Substitutions in a nanobody against a PepSY domain-containing protein

The target is a PepSY domain-containing protein from Paracoccaceae: MTRLLTSLTTFLTIITASAVHAEPNCGPRAAVIAHLADNFGESRQSIGMGQEGRVVEVFASPETGTWTITVTLPNGTTCLVAAGSAFELLAEAPTPGGTES

The starting nanobody, numbered sequentially like the target: QVQLVESGGGLVQPGGSLRLSCAASGSFSKDSLRGWYRQAPGKQRELVAHIVSSGGADYADSVKGRFTISRDNAKNTVYLQMNSLKPEDTAVYYCNEQRFTLDRGSRSFSLTVISWGQGTQVTVSS

Folding the sequences together gives this model.
């Protein structure tokens, strides 16, 4: 009884600590980037500034074709927006006329 | 459980420098995040810097350009070089280790605290 309760308490503590901080799809930028590199071979391919100080980044592996899009918030938190396969880096010229109707 | 021991704190004049060390009992795994937090009296503990085993790092805006986090994986040690110190940097500095997991399919990220150090006091007197 006591040994089982001690094990359950430790497990519950870990769950509680995890629930205190994170948005489900967000984490520290360094950890997100490291995980993408180490587990998927993905490196940053592009970067863009969004509204309200948000930074959009695309990570991809040319070798596996996997890719991930992240948004980094002004506080440095990085969120996973989308991921997939069959990544291709393109160098297409913009369509002439630029302004949409 | 990884044990973490901070050292290098002390009293320093404004504009001075200190180097904090965090010696760990275990190796720095690729799924771990090690970092420095600080807590001033009456305030919440706040992030100062994080580092991963490959060297990637994040900094709080308040310390960017003044502080540098680094690691020596052979010594299982993480460092915080603090330059241009200000009175508002006065706090107890804590080292920690966290484990992260990420699942791209479900777009979920999890960060679990593994351990905290005991803390080292940094005092910047005006």
């Amino acid at each position: 009884m006591t040994r089982l309760l001690t094990s359950l308490t430790t497990f519950l503590t870990i769950i509680t600590a995890s629930a205190v901080h994170a948005e489900p799809n967000c984490g520290p930028r360094a950890a997100v980037i490291a995980h993408l590199a180490d587990n998927f071979g993905e490196s940053r391919q592009s970067i863009g500034m969004g509204q309200e100080g948000r930074v959009v980044e695309v990570f991809a592996s040319p070798e596996t074709g996997t890719w991930t899009i992240t948004v980094t918030l002004p506080n440095g938190t990085t969120c996973l927006v989308a991921a997939g396969s069959a990544f291709e880096l393109l160098a297409e010229a913009p369509t002439p006329g630029g302004t949409e109707s | 459980q990884v044990q973490l021991v901070e050292s290098g704190g002390g009293l320093v004049q404004p504009g001075g420098s200190l180097r904090l060390s965090c010696a760990a009992s275990g190796s720095f795994s690729k799924d771990s995040l090690r970092g420095w937090y600080r807590q001033a009296p009456g305030k919440q503990r706040e992030l100062v810097a994080h580092i991963v085993s490959s060297g990637g790092a994040d900094y709080a805006d308040s310390v960017k350009g003044r502080f540098t986090i680094s690691r020596d994986n052979a010594k299982n040690t993480v460092y915080l070089q603090m330059n241009s110190l200000k009175p508002e940097d006065t706090a107890v500095y804590y080292c920690n280790e966290q484990r992260f997991t990420l699942d791209r399919g479900s777009r979920s990220f999890s960060l679990t605290v593994i351990s905290w150090g005991q803390g080292t006091q940094v005092t910047v007197s005006s």

All structures and binding outcomes here are computed predictions, not laboratory measurements.

Problem: With the starting nanobody as the baseline, what does p.Phe100Leu in its CDR3 do?

Solution: Predicted binding is weaker. Leucine, like phenylalanine, rests on target Ala31 and His35, so the larger ring may simply cover this helix face better.

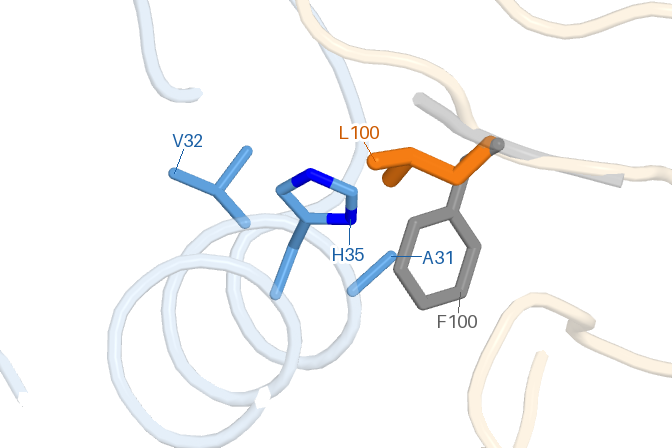
p.Phe100Leu beside target Ala31, Val32 and His35, with the old side chain gray, the new one orange and target residues blue. Each close-up shows one of several predicted models, with close polar atoms joined by dashes; only those that persist from model to model count as bonds in the text.

Problem: How does p.Leu102Phe in CDR3 fare?

Solution: This candidate is expected to be a weaker binder. The ring keeps target His35 and Leu80 and reaches Phe40, but loses Val32 and the backbone hydrogen bond to His35. The pose shifts, and binder Arg104 loses its salt bridge to target Glu42, suggesting a poorer fit.

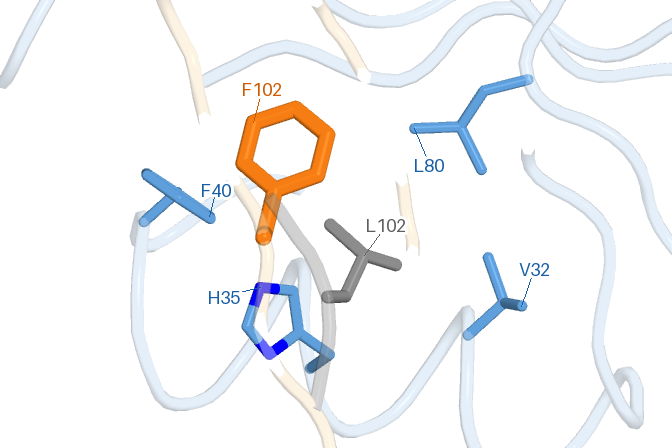
p.Leu102Phe with target Val32, His35, Phe40 and Leu80.

Problem: What follows from p.Val52Leu in CDR2?

Solution: Predicted binding weakens. Valine lies against the target helix at Ala30 and Ala34, whereas leucine yields no reliable pose. There may be little room for a longer side chain.

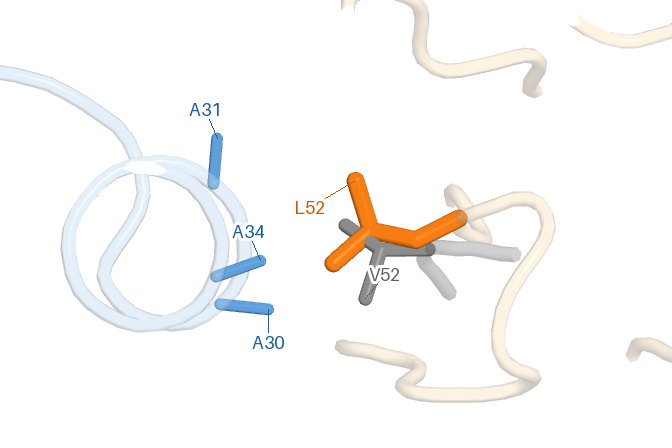
p.Val52Leu with target Ala30, Ala31 and Ala34.

Problem: What happens when CDR3 takes both p.Arg107Gly and p.Ser108Arg?

Solution: Predicted binding is stronger, and this candidate becomes the baseline. Glycine gives up arginine's packing on target Leu80 and hydrogen bond to the Val81 backbone, while position 108 only grazes the target before and after. The contacts do not explain the gain, and neither substitution can be credited alone.

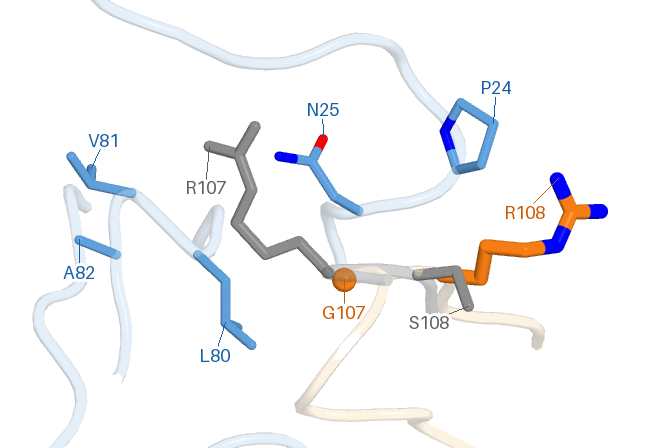
p.Arg107Gly and p.Ser108Arg near target Pro24, Asn25, Leu80 and Val81.

Problem: What is the effect of p.Ala57Ile in CDR2?

Solution: A weaker binder is expected. Both residues only brush target Ala30. Elsewhere, binder Asp31 gains hydrogen bonds, but CDR3 loses contacts with target Pro28, Leu36 and Leu80, so the cost may be indirect.

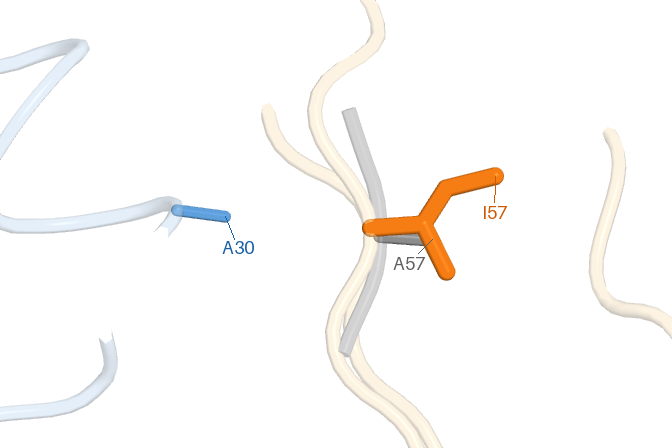
p.Ala57Ile near target Ala30.

Problem: How does p.Val52Glu in CDR2 compare with the baseline?

Solution: Predicted binding is far weaker, with no credible pose. Target Ala30 and Ala34 offer valine a nonpolar surface, which probably cannot compensate for burying a longer, charged side chain.

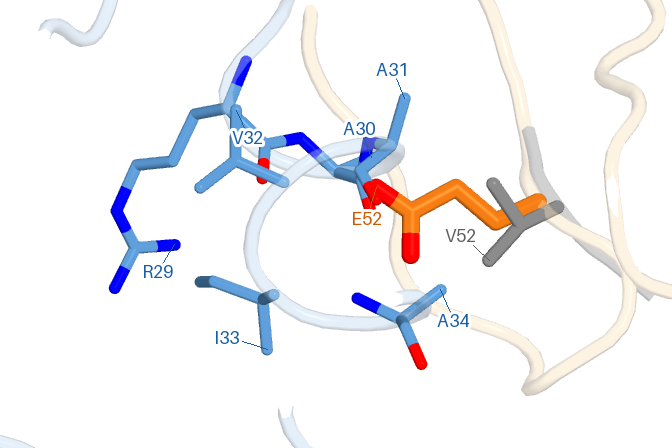
p.Val52Glu against target Ala30, Ala31 and Ala34.

Problem: What comes of pairing p.Phe109Leu with p.Leu111Arg in CDR3?

Solution: The pair is expected to bind far more weakly. In the baseline, Phe109 spans target Cys26 to Pro28, Ala31 and Val32, and Leu111 also meets Pro28. The candidate has no dependable pose. A charge beside that proline could be responsible, but the two effects are not separated.

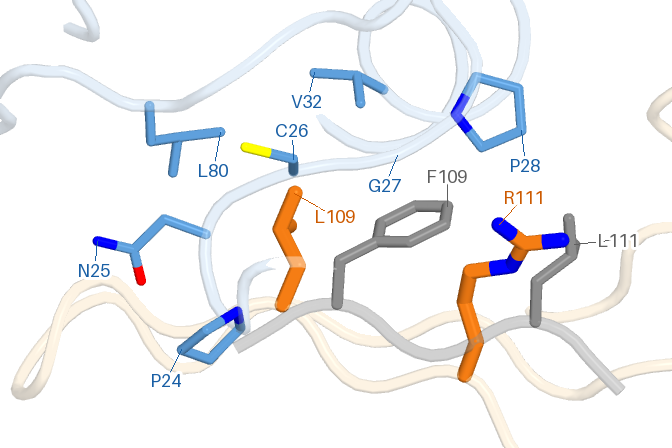
p.Phe109Leu and p.Leu111Arg with target Cys26, Gly27, Pro28 and Val32.

Problem: What does p.Phe100Ile do in CDR3?

Solution: Predicted binding is weaker. Isoleucine touches target His35 as well as the baseline's Ala31, but binder Leu102 loses its backbone hydrogen bond to His35. As with leucine, an aliphatic side chain seems a poor substitute for the ring.

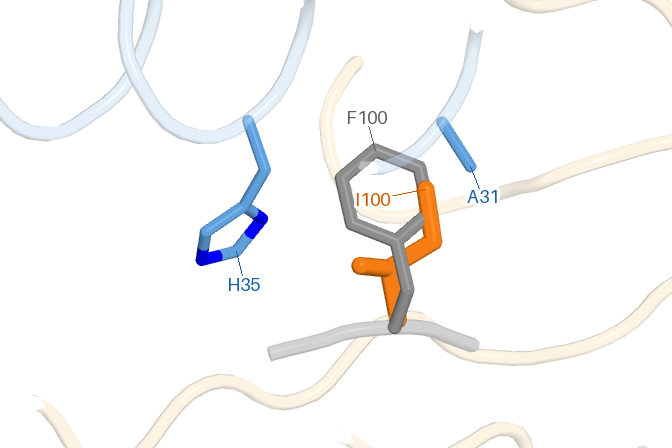
p.Phe100Ile with target Ala31 and His35.

Problem: How do p.His50Tyr in CDR2 and p.Leu111Met in CDR3 fare together?

Solution: The candidate is expected to be a weaker binder. Both positions retain target Pro28, and tyrosine adds packing on Ala30 and hydrogen bonds to the Arg29 and Ala30 backbone. However, the pose shifts, and binder Asp58 loses its bond to Arg29. Tyrosine may compete with that aspartate, though methionine could also contribute.

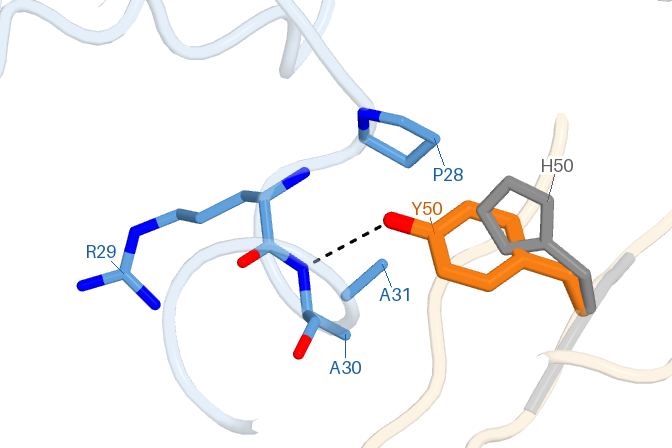
p.His50Tyr with target Pro28, Arg29 and Ala30.

Problem: What does p.Gly107Ser in CDR3 change?

Solution: Predicted binding becomes weaker. Serine settles against target Leu80, which glycine hardly reaches. That added contact leaves the loss unexplained, but suggests that touching Leu80 is not enough.

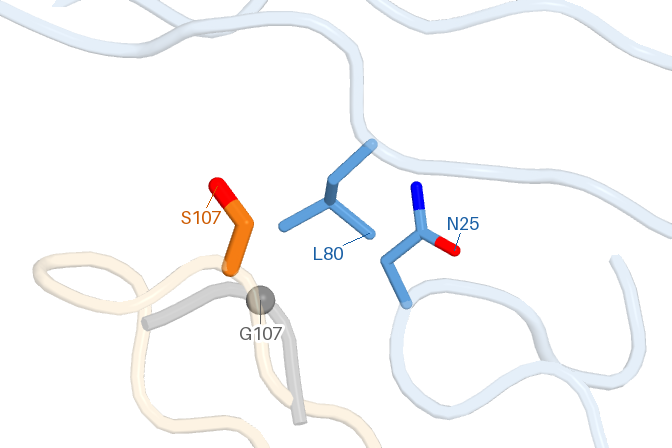
p.Gly107Ser near target Asn25 and Leu80.

Problem: What is the outcome of p.Phe109Ile in CDR3?

Solution: A stronger binder is expected, and the substitution joins the baseline. Isoleucine keeps the backbone hydrogen bond with target Pro24 and the Cys26 contact, trading Gly27, Pro28, Ala31 and Val32 for Asn25 and Leu80. Binder Val52 now reaches target Ala31, and binder Phe100 reaches Val32. The compact side chain may let these residues seat better on the helix.

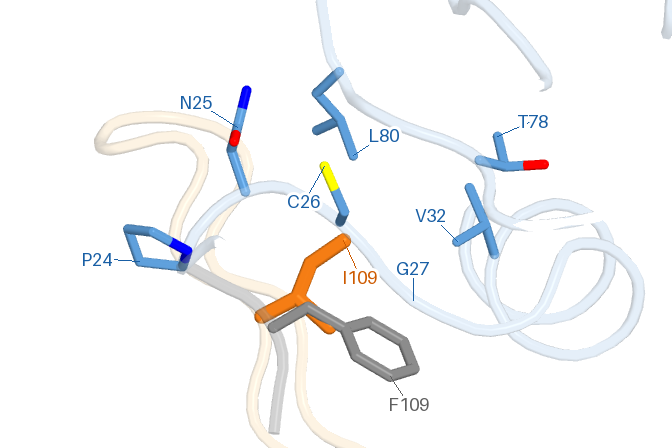
p.Phe109Ile with target Pro24, Asn25, Cys26, Val32 and Leu80.

Problem: What results from p.Ala57Trp in CDR2 with p.Leu102Ser in CDR3?

Solution: Predicted binding is far weaker, and no pose is trustworthy. Serine removes the nonpolar bulk that meets target Val32, His35 and Leu80, while tryptophan adds bulk where alanine skims Ala30. Either could be harmful.

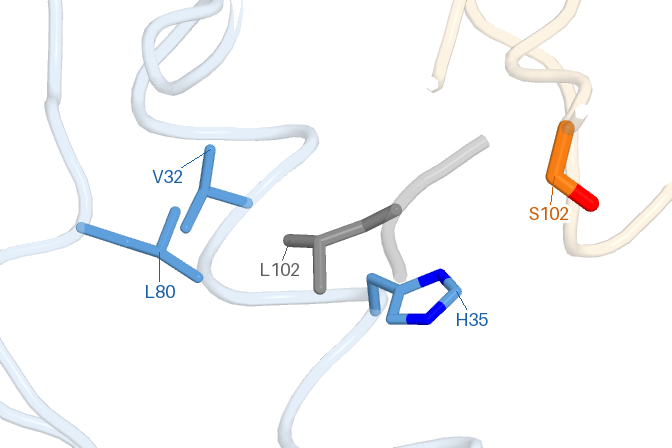
p.Leu102Ser with target Val32, His35 and Leu80.

Problem: How does CDR3 respond to p.Arg108Gly with p.Ile109Arg?

Solution: This candidate is expected to be a far weaker binder and finds no convincing pose. Arg108 has little target contact to lose, but Ile109 sits against target Asn25, Cys26 and Leu80. A long, charged residue there is the likelier culprit, although glycine may also loosen the loop.

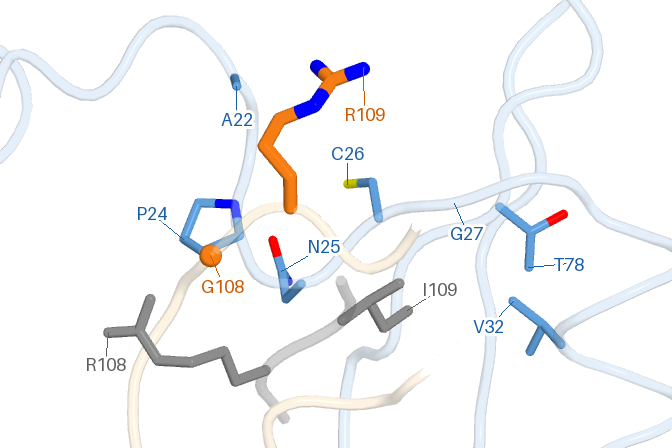
p.Arg108Gly and p.Ile109Arg near target Pro24, Asn25 and Cys26.

Problem: What do p.Leu33Phe in CDR1 and p.Asp58Trp in CDR2 do together?

Solution: They make predicted binding far weaker, leaving the pose unresolved. Leu33 lies on target Pro28, and Asp58 hydrogen-bonds to the Arg29 and Ala30 backbone. Tryptophan cannot accept those bonds, and either ring might crowd the site.

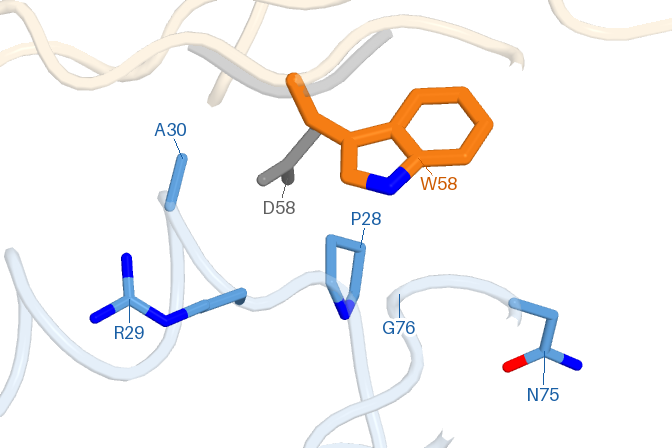
p.Asp58Trp with target Pro28, Arg29 and Ala30.

Problem: What is the effect of p.Val113Thr in CDR3?

Solution: Predicted binding is about the same, and the baseline stays. Neither residue touches the target consistently, which probably explains why the added hydroxyl matters little.

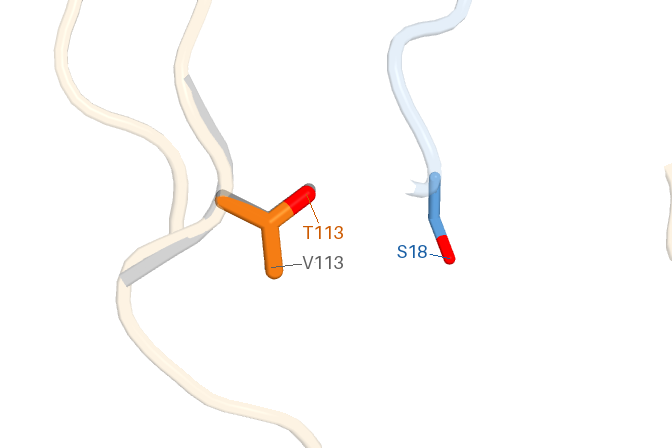
p.Val113Thr with target Ser18.

Problem: How does p.His50Trp in CDR2 fare?

Solution: It is expected to give a weaker binder. Tryptophan contacts only target Pro28, as histidine does, while binder Val52 loses target Ala30 and binder Lys30 loses target Asp38. The larger ring may nudge the partners apart.

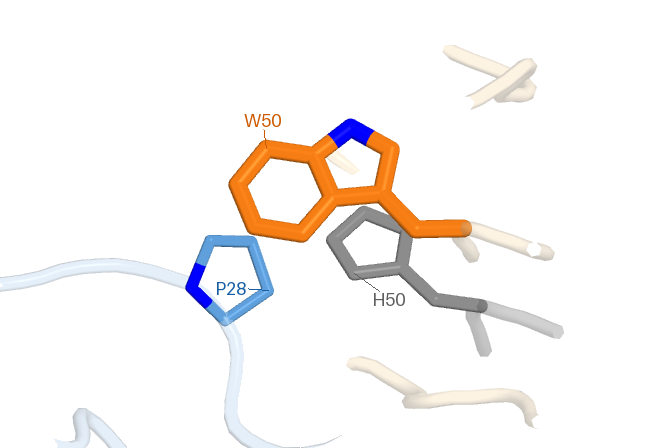
p.His50Trp with target Pro28.

Problem: What follows from p.Asp58Asn in CDR2?

Solution: Predicted binding is weaker. Asparagine keeps the hydrogen bond to the target's Ala30 backbone and touches Pro28, but loses the bond to Arg29. Backbone NH groups at the start of a helix favor a negatively charged acceptor, so aspartate probably caps this helix better.

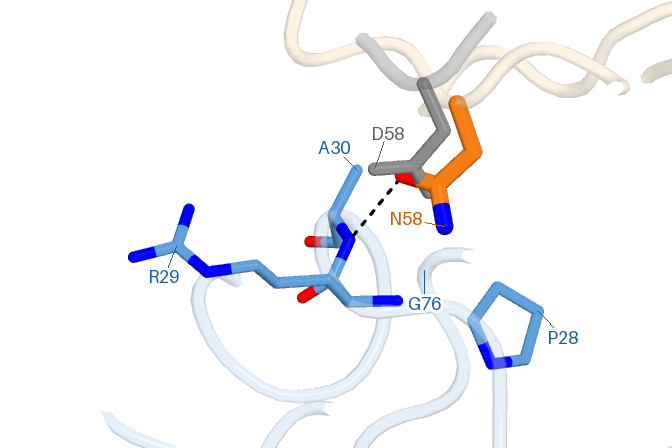
p.Asp58Asn with target Pro28, Arg29 and Ala30.

Problem: What does p.Arg104Tyr do in CDR3?

Solution: Predicted binding is essentially unchanged, so arginine stays. Tyrosine replaces the salt bridge to target Glu42 with a hydrogen bond, keeps the bonds to Thr68 and the Trp67 backbone, and still rests on Phe40 and Ala83. It gains Leu36 but loses Thr66 and Gly84. Reach and hydrogen bonding appear to matter more than charge.

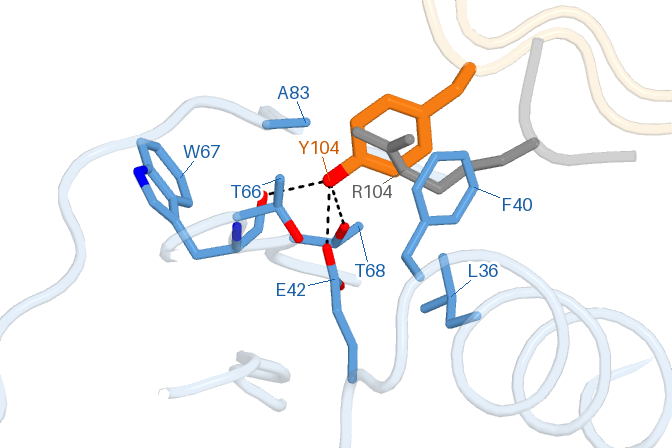
p.Arg104Tyr with target Leu36, Phe40, Glu42, Trp67, Thr68 and Ala83.

Problem: What is the outcome of p.Gly107Tyr in CDR3?

Solution: The candidate is expected to be a stronger binder and becomes the baseline. Where glycine scarcely meets the target, tyrosine lies along the strand at Leu80, Ala82 and Ala83 and hydrogen-bonds to the Ala83 backbone. This broad coverage, which serine and arginine lack, plausibly outweighs binder Arg104's lost bonds to target Thr68 and Gly84.

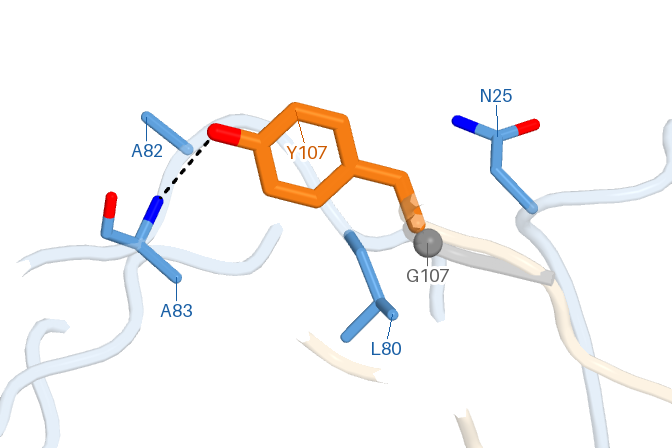
p.Gly107Tyr with target Leu80, Ala82 and Ala83.

The best design carries p.Arg107Tyr, p.Ser108Arg and p.Phe109Ile, and its predicted binding is far stronger than that of the start: QVQLVESGGGLVQPGGSLRLSCAASGSFSKDSLRGWYRQAPGKQRELVAHIVSSGGADYADSVKGRFTISRDNAKNTVYLQMNSLKPEDTAVYYCNEQRFTLDRGSYRISLTVISWGQGTQVTVSS

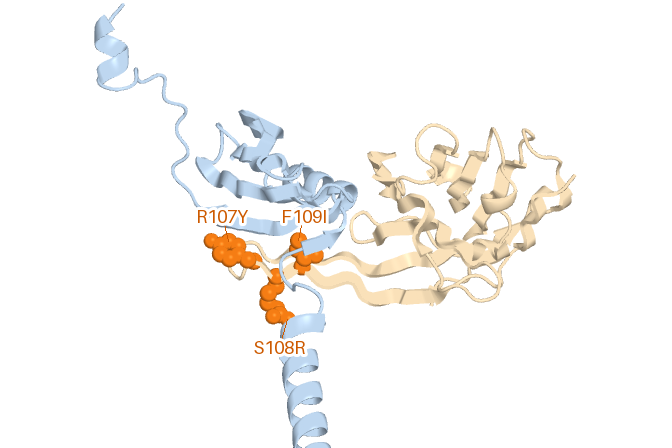
The final complex, with the target pale blue, the binder pale orange and the side chains that differ from the start as orange spheres.

The predictions favor a closely fitted, mostly nonpolar surface on this target. Against its helix, they prefer the binder's small Val52, aromatic Phe100 and aliphatic Leu102. Binder Leu33, His50 and Leu111 surround target Pro28, while the carboxylate of binder Asp58 meets the backbone at the helix's start.

In CDR3, they favor isoleucine at 109 between target Cys26 and Leu80, tyrosine at 107 along target Leu80 to Ala83, and a long hydrogen-bond donor at 104, arginine or tyrosine, reaching target Glu42. They disfavor extra bulk at binder positions 50, 52, 57 and 102, loss of the ring at 100 or the charge at 58, and charged residues at 52 and, less certainly, 109 and 111.